A tyrosine on a helix of the target, pantoate--beta-alanine ligase (AMP-forming) from unclassified Acidobacteriota, is the landmark of this site: much of the starting nanobody's CDR2 gathers around it. All structures and effects described here are computed predictions, with no experiment behind them.

Target sequence: MVCPPVREADGLALSSRNVYLNAEERKAAIVLYRALEATRSELAAGVRDALQLQAVLQRTLGAERRARVDYAEVVDAESFEPVMRVSKPCYVLLAVFIGKTRLIDNLYIEPQSPGSEDLVFHF

Starting nanobody: QVQLVESGGGLVQAGGSLRLSCAASGFTSSNYDDAWYRQAPGKEREWVAAIDSSGGLIRYADSVKGRFTISRDNAKNTVYLQMNSLKPEDTAVYYCNVDIEEGRFLEKDYWGQGTQVTVSA

This is the structural model for those sequences.
């Protein structure tokens, strides 16, 4: 069972790796949280196609020059296999280099009830 | 099951040295980051030092910089903290923390039970 990340006040997931970030990198690291928020905004606007969500993730992460994406994926919450469409509980999974430091983050997404188009987001 | 065993603590006079070890078991990968924390009686736990899985990224708290050295032996899944020029204010329980990706996508951290370091004047 996966617990939601504990987060600093600005959304950065708490991690022992954060100590490797210098001041500029620490500011840049917020881009992981911003990418998760951008994905929620697309889902709230009705987007369910996983390729479109991956494009939002890549565009958001790519706007930060210190960030190099290792992976940005939308996966089924039970199998952790990639999905084509958000319809069952899933995770957005990120691994991103900020400078030399590899950071990870996630967003858990589930329907409000089985079959519902309404989603609940767990940062 | 993942287990972390700290060792190497003890009683030492000010100016002395100790070497702490953190032996990790219950997983087959050396792809984990290690950090040392310490907690003195009545104080909050504080970060001391960190080393990434490759050994290429190393950081120290200002209070120990120049006196403590963190290193790792990935063949033994063991991380060391060499503590030199010890001061009474270094007296604390020292905890090993290991940060492992559980599955490729998710991170989980583990803590040892701690080893006591006591530095007498």
């Amino acid at each position: 069972m996966v617990c939601p990340p504990v987060r600093e006040a600005d959304g950065l997931a708490l991690s022992s790796r954060n100590v490797y970030l210098n001041a500029e990198e620490r500011k840049a690291a917020i881009v992981l949280y911003r990418a998760l928020e951008a994905t929620r905004s697309e889902l709230a606007a009705g987007v369910r196609d996983a390729l479109q969500l991956q494009a939002v993730l890549q565009r958001t992460l790519g706007a930060e020059r210190r960030a190099r994406v290792d992976y940005a994926e939308v996966v089924d919450a039970e199998s952790f296999e990639p999905v084509m469409r958000v319809s069952k509980p899933c995770y957005v999974l990120l691994a991103v280099f900020i400078g030399k430091t590899r950071l990870i983050d996630n967003l858990y997404i589930e329907p409000q009830s089985p079959g519902s188009e309404d989603l609940v987001f767990h940062f | 099951q993942v287990q972390l065993v700290e060792s190497g603590g003890g009683l030492v006079q000010a100016g002395g040295s100790l070497r702490l070890s953190c032996a990790a078991s219950g997983f087959t990968s050396s792809n984990y980051d290690d950090a040392w924390y310490r907690q003195a009686p009545g104080k909050e736990r504080e970060w001391v030092a960190a080393i990434d899985s490759s050994g290429g990224l190393i950081r120290y708290a200002d209070s120990v910089k120049g006196r403590f050295t963190i290193s790792r032996d990935n063949a033994k899944n063991t991380v060391y903290l060499q503590m030199n020029s010890l001061k009474p204010e270094d007296t604390a329980v020292y905890y090993c923390n290991v940060d492992i990706e559980e599955g490729r996508f998710l991170e989980k951290d583990y803590w040892g039970q701690g080893t006591q370091v006591t530095v007498s004047a």

Numbering is sequential along each chain, not by an antibody scheme. That tyrosine is target Y20. Nearby, binder D33 and E101 form salt bridges with target R17, while binder F105 rests against target F80 and L93. Each mutant is built on and compared with the reference, meaning the best design so far.

I51F, in CDR2, is predicted to diminish binding sharply. The isoleucine makes a backbone hydrogen bond to target Y20, whereas the mutant cannot be placed reliably. Perhaps the larger ring disturbs how this backbone is presented.

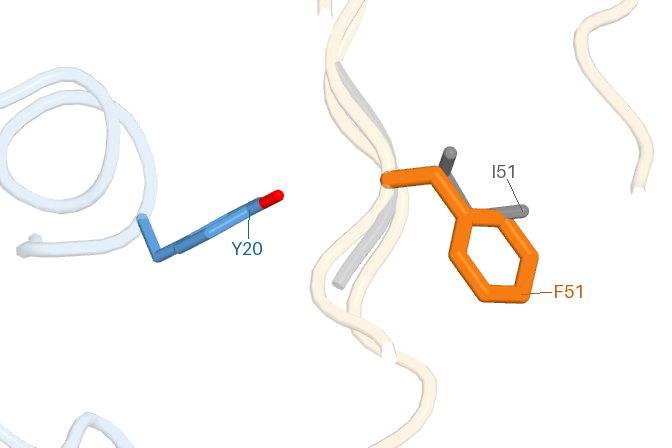
I51F laid onto the earlier pose near target Y20, with the old side chain gray, the new one orange and target residues blue. The close-ups each come from a single predicted structure, whose polar contacts are dashed; some don't hold up in repeat predictions, and the text doesn't count them.

The CDR2 pair D52E/L57N diminishes predicted binding. Binder D52 touches target Y20 and shares a backbone hydrogen bond with it, while L57 lies against target Y20 and K100. The mutant has no dependable pose, and either the longer acid or the loss of leucine's nonpolar surface could be responsible.

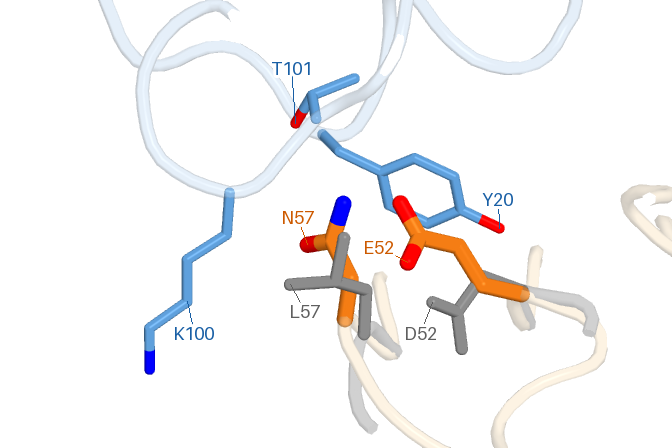
D52E/L57N laid onto the earlier pose beside target Y20, K100 and T101.

With L106I, in CDR3, binding is expected to diminish. Leucine contacts target V2, but its isomer leaves the docking uncertain. Branching closer to the backbone may suit this loop poorly.

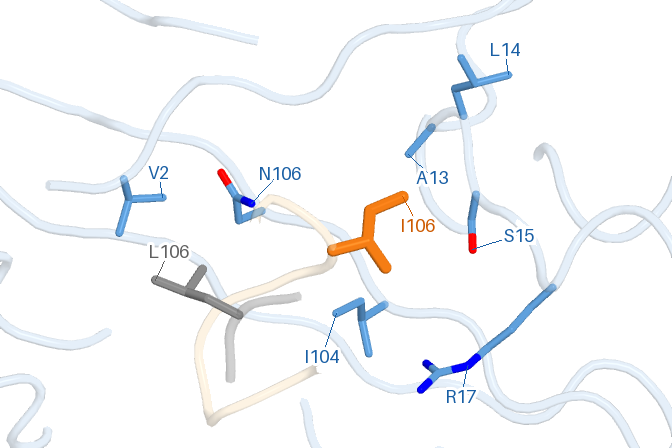
L106I laid onto the earlier pose among target residues including V2, S15 and I104.

D52Y is predicted to diminish binding. Aspartate's contacts with target Y20 give way to an unresolved pose, possibly because an aromatic ring needs more room than is available.

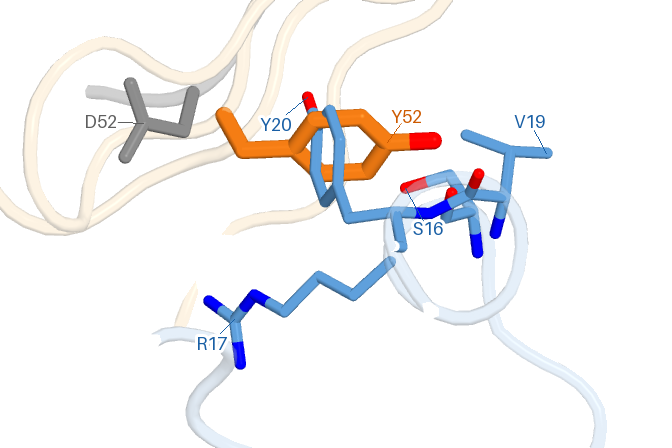
D52Y laid onto the earlier pose near target S16, R17, V19 and Y20.

R104V/L106Y, both in CDR3, leaves predicted binding about the same. The arginine's salt bridge to target E73 and backbone hydrogen bond to Y71 are exchanged for valine packing against target Y71 and L93, while the tyrosine keeps the contact with target V2. Gains and losses may cancel. The starting design remains the reference.

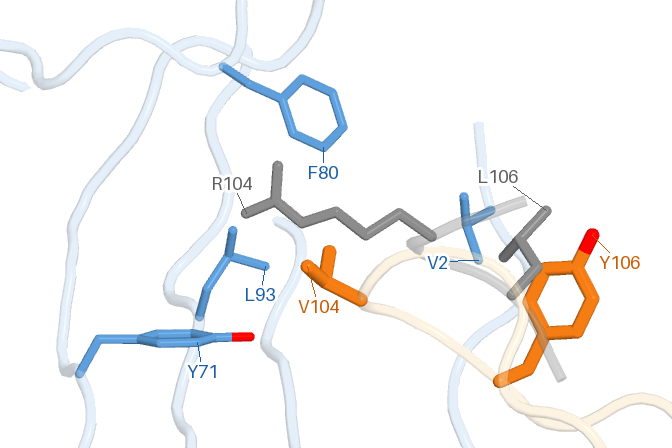
R104V/L106Y with target V2, Y71, F80 and L93, the old binder laid onto the new pose.

D33Y/E101D, spanning CDR1 and CDR3, is predicted to boost binding. Binder position 33 gives up its salt bridge, but its new ring lies against target R17 and Y20 and hydrogen-bonds to the backbone of target R102. The shorter D101 still pairs with both arginines. Elsewhere, binder D99 gains a salt bridge to target R17, and D52 largely lets go of Y20. The added packing is a plausible cause, though neither substitution is isolated. Both enter the reference.

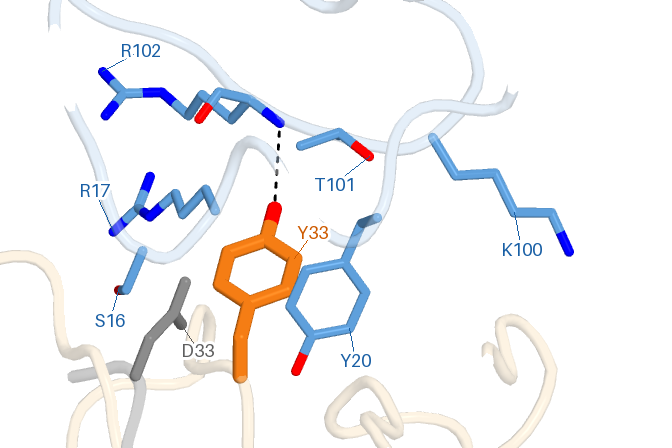
D33Y among target residues including R17, Y20 and R102.

Modelled binding diminishes with D101Q. Glutamine still hydrogen-bonds to target R17 and R102, but both salt bridges disappear, as does binder Y33's bond to the target backbone. New contacts elsewhere do not compensate, suggesting that these arginines favor a negative charge here.

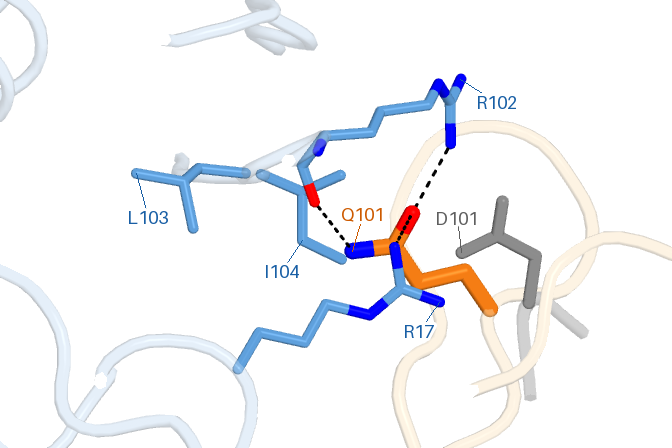
D101Q beside target R17, R102, L103 and I104.

L106W is expected to diminish binding. In this reference the leucine only grazes target I104, and tryptophan does no more. Binder Y33 loses its bond to the backbone of target R102, but the local contacts offer no explanation.

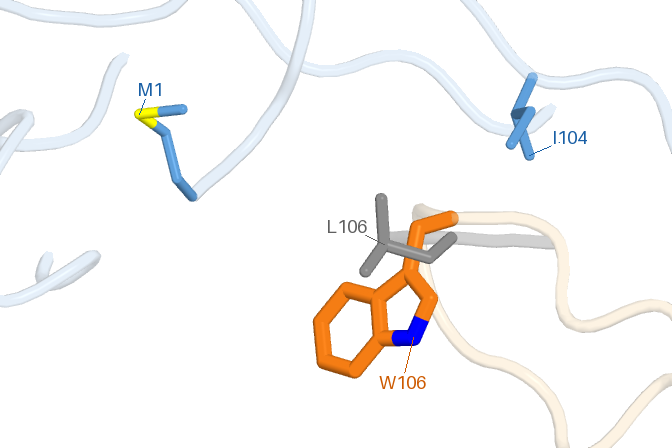
L106W near target M1 and I104.

For Y33R, the prediction is greatly diminished binding. The ring that fits against target R17 and Y20 is gone, and no reliable pose emerges. Unlike aspartate or tyrosine, arginine would bring a positive charge near target R17 and R102, so repulsion is a likely factor.

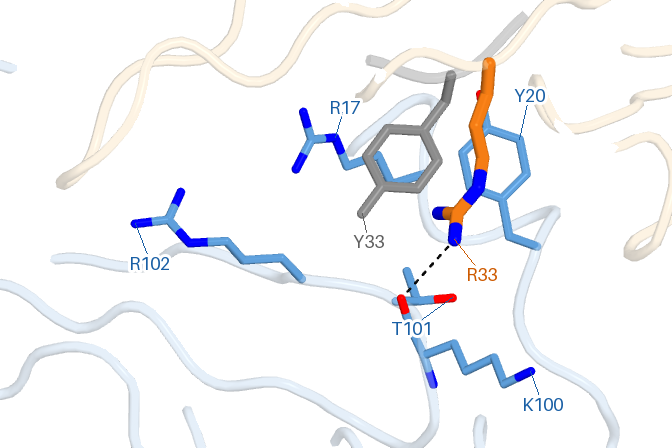
Y33R among target residues including R17, Y20 and R102.

R59H, in CDR2, diminishes computed binding. Both side chains touch target Y20 and hydrogen-bond to its backbone, so the contacts do not account for the difference.

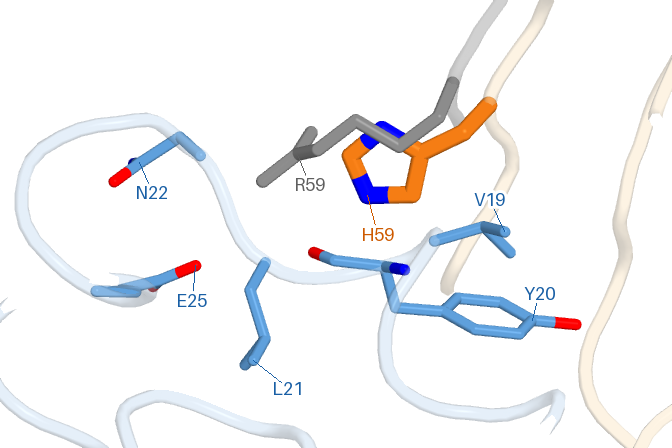
R59H near target residues including Y20, N22 and E25.

D99E, in CDR3, is predicted to diminish binding substantially. Glutamate keeps the hydrogen bond to target S16 and the salt bridge to R17, and even reaches S15. However, binder Y33 loses its contacts with target Y20 and the R102 backbone, and binder D34 loses a backbone hydrogen bond to Y20. The extra methylene may push neighboring contacts out of register.

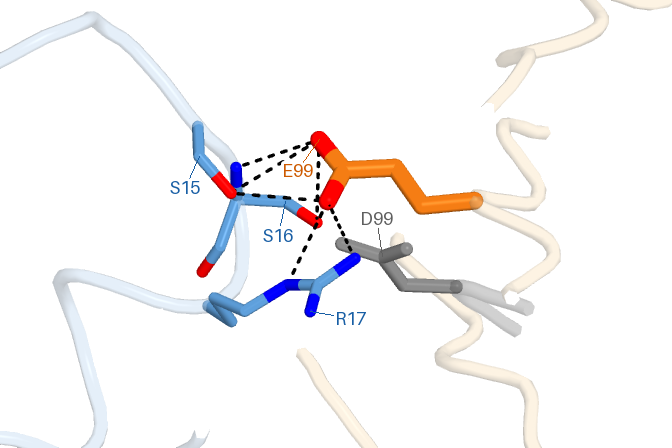
D99E beside target S15, S16 and R17.

I100V makes no appreciable difference to predicted binding and is not kept. Either CDR3 side chain merely brushes target R17, so trimming a methyl group probably changes little.

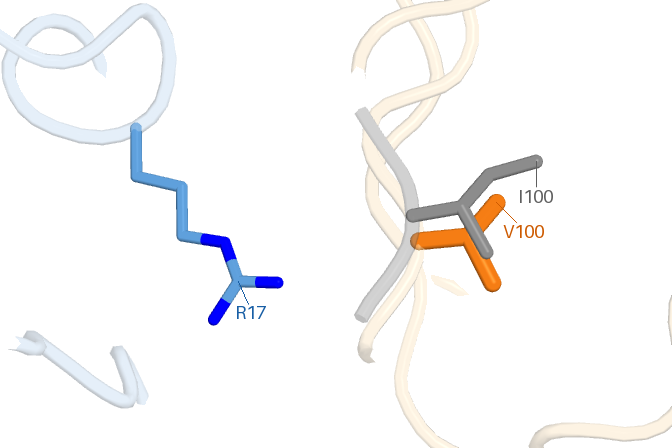
I100V near target R17.

Under D101S, expected binding diminishes steeply. The salt bridges to target R17 and R102 are removed, and the complex has no trustworthy pose. Serine lacks both aspartate's charge and glutamine's reach, which may explain why it fares worse than either.

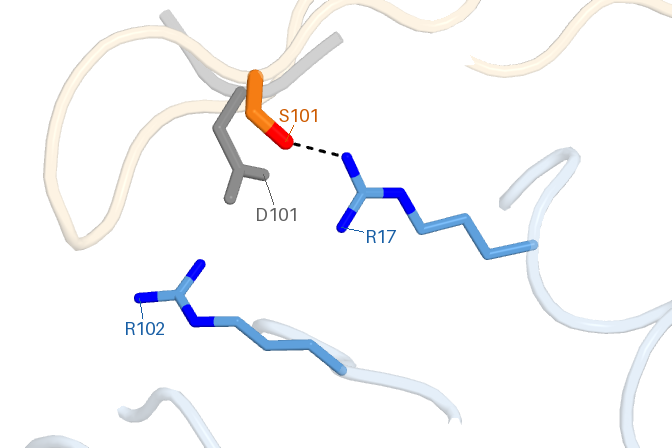
D101S with target R17 and R102.

D52H greatly diminishes modelled binding. Although the aspartate now hardly meets target Y20, replacing it leaves the docking unresolved. Glutamate, tyrosine and histidine are all larger than aspartate, so limited room or a role in shaping CDR2 could matter more than direct contact.

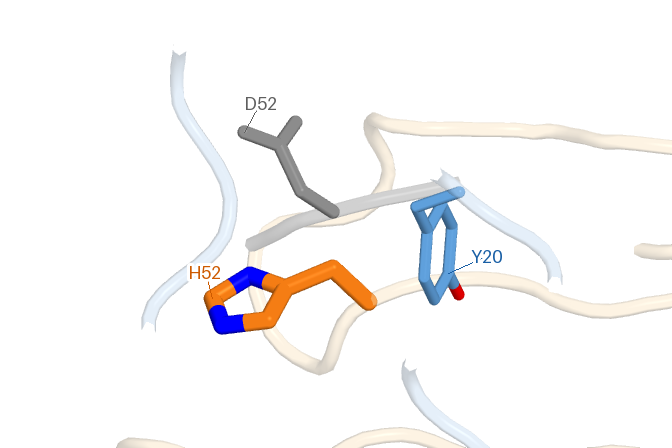
D52H near target Y20.

Predicted binding holds roughly steady with R59F. Phenylalanine gives up the hydrogen bond to the backbone of target Y20 but lies against Y20 and K100. Binder W47 gains contact with Y20, while D34, I51 and L57 lose theirs. This looks like an even trade, and the reference is unchanged.

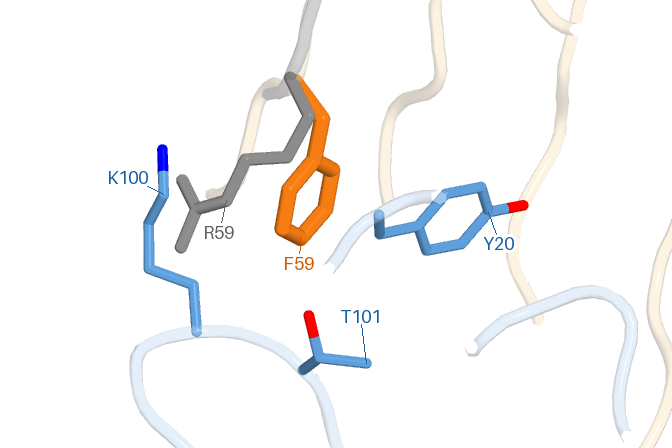
R59F with target Y20, K100 and T101, the old binder laid onto the new pose.

D99N is predicted to boost binding. Asparagine keeps the hydrogen bond to target S16 and the packing against R17, replacing the salt bridge with a hydrogen bond. Taken with D99E, this suggests that length matters more than charge here, perhaps because binder D101 and E107 already supply target R17 with acidic partners. N99 joins the reference.

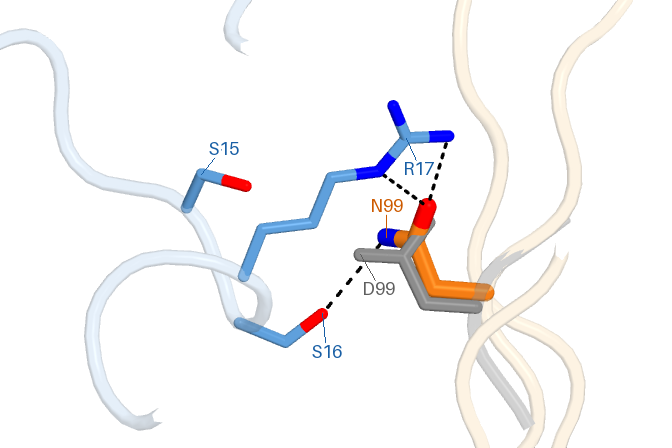
D99N beside target S15, S16 and R17.

F105Y, in CDR3, boosts computed binding. The ring stays against target Y71, F80 and L93, and the added hydroxyl hydrogen-bonds to target E73. Binder R104 also recovers its original bonds to target Y71 and E73. Tyrosine seems suited to a hydrophobic patch with an acidic edge, and it is carried forward.

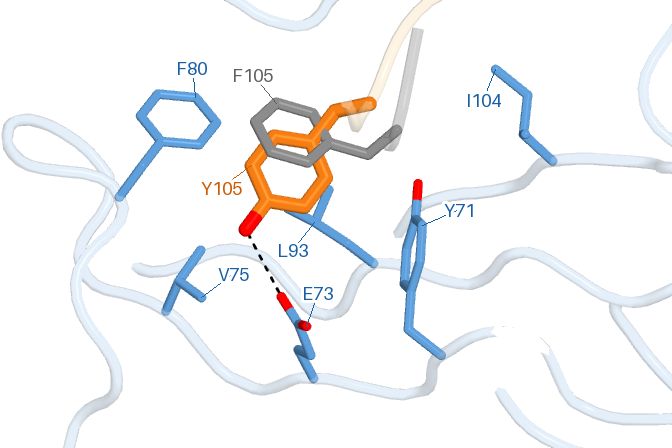
F105Y among target residues including Y71, E73, F80 and L93.

With A50V, in CDR2, a boost in binding is predicted. Valine touches target Y20 as alanine does, while binder W47 gains contact with that residue and Y33 bonds to the backbone of target K100. Binder D34 and I51 lose their backbone hydrogen bonds to Y20, and R59 its packing there. A snugger nonpolar fit may outweigh those losses, and V50 is kept.

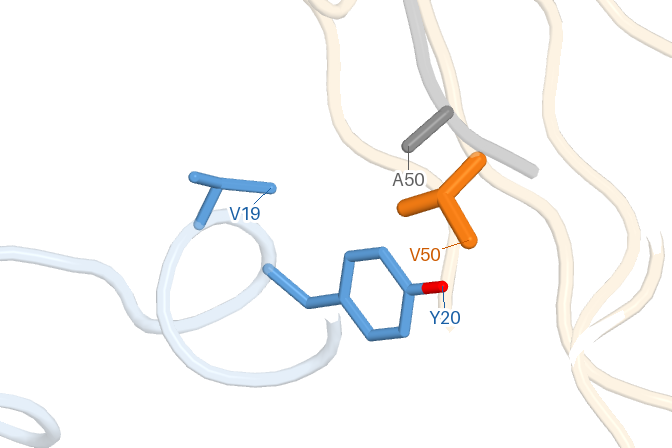
A50V beside target V19 and Y20.

The best design overall is D33Y/A50V/D99N/E101D/F105Y. Together these substitutions are predicted to boost binding greatly over the start, and the interface is modelled with confidence.

Final nanobody: QVQLVESGGGLVQAGGSLRLSCAASGFTSSNYYDAWYRQAPGKEREWVAVIDSSGGLIRYADSVKGRFTISRDNAKNTVYLQMNSLKPEDTAVYYCNVNIDEGRYLEKDYWGQGTQVTVSA

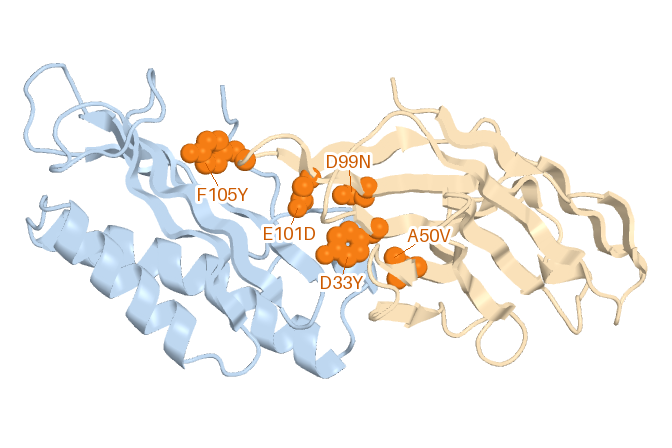
The final complex, with the target pale blue, the binder pale orange and side chains that differ from the start as orange spheres.

For this target, the predictions favor a binder that serves three patches. Around target Y20, they favor nonpolar and aromatic packing from binder Y33, W47, V50 and L57, with Y33 also bonding to the target backbone. At target R17 and R102, they favor an acid at binder position 101 and a short, neutral amide at 99, with E107 also pairing with R17. On target Y71, F80 and L93, they favor a tyrosine at binder position 105, which reaches target E73 alongside binder R104.

On the binder, the predictions argue against arginine at 33, a longer acid at 99, loss of charge at 101 and added bulk at 51 or 52. Position 59 tolerates phenylalanine but not histidine, and leucine at 106 is preferred to isoleucine or tryptophan. Sparse contact does not make a position free to change: binder I100 accepts a small trim, but replacing D52 is predicted to be costly.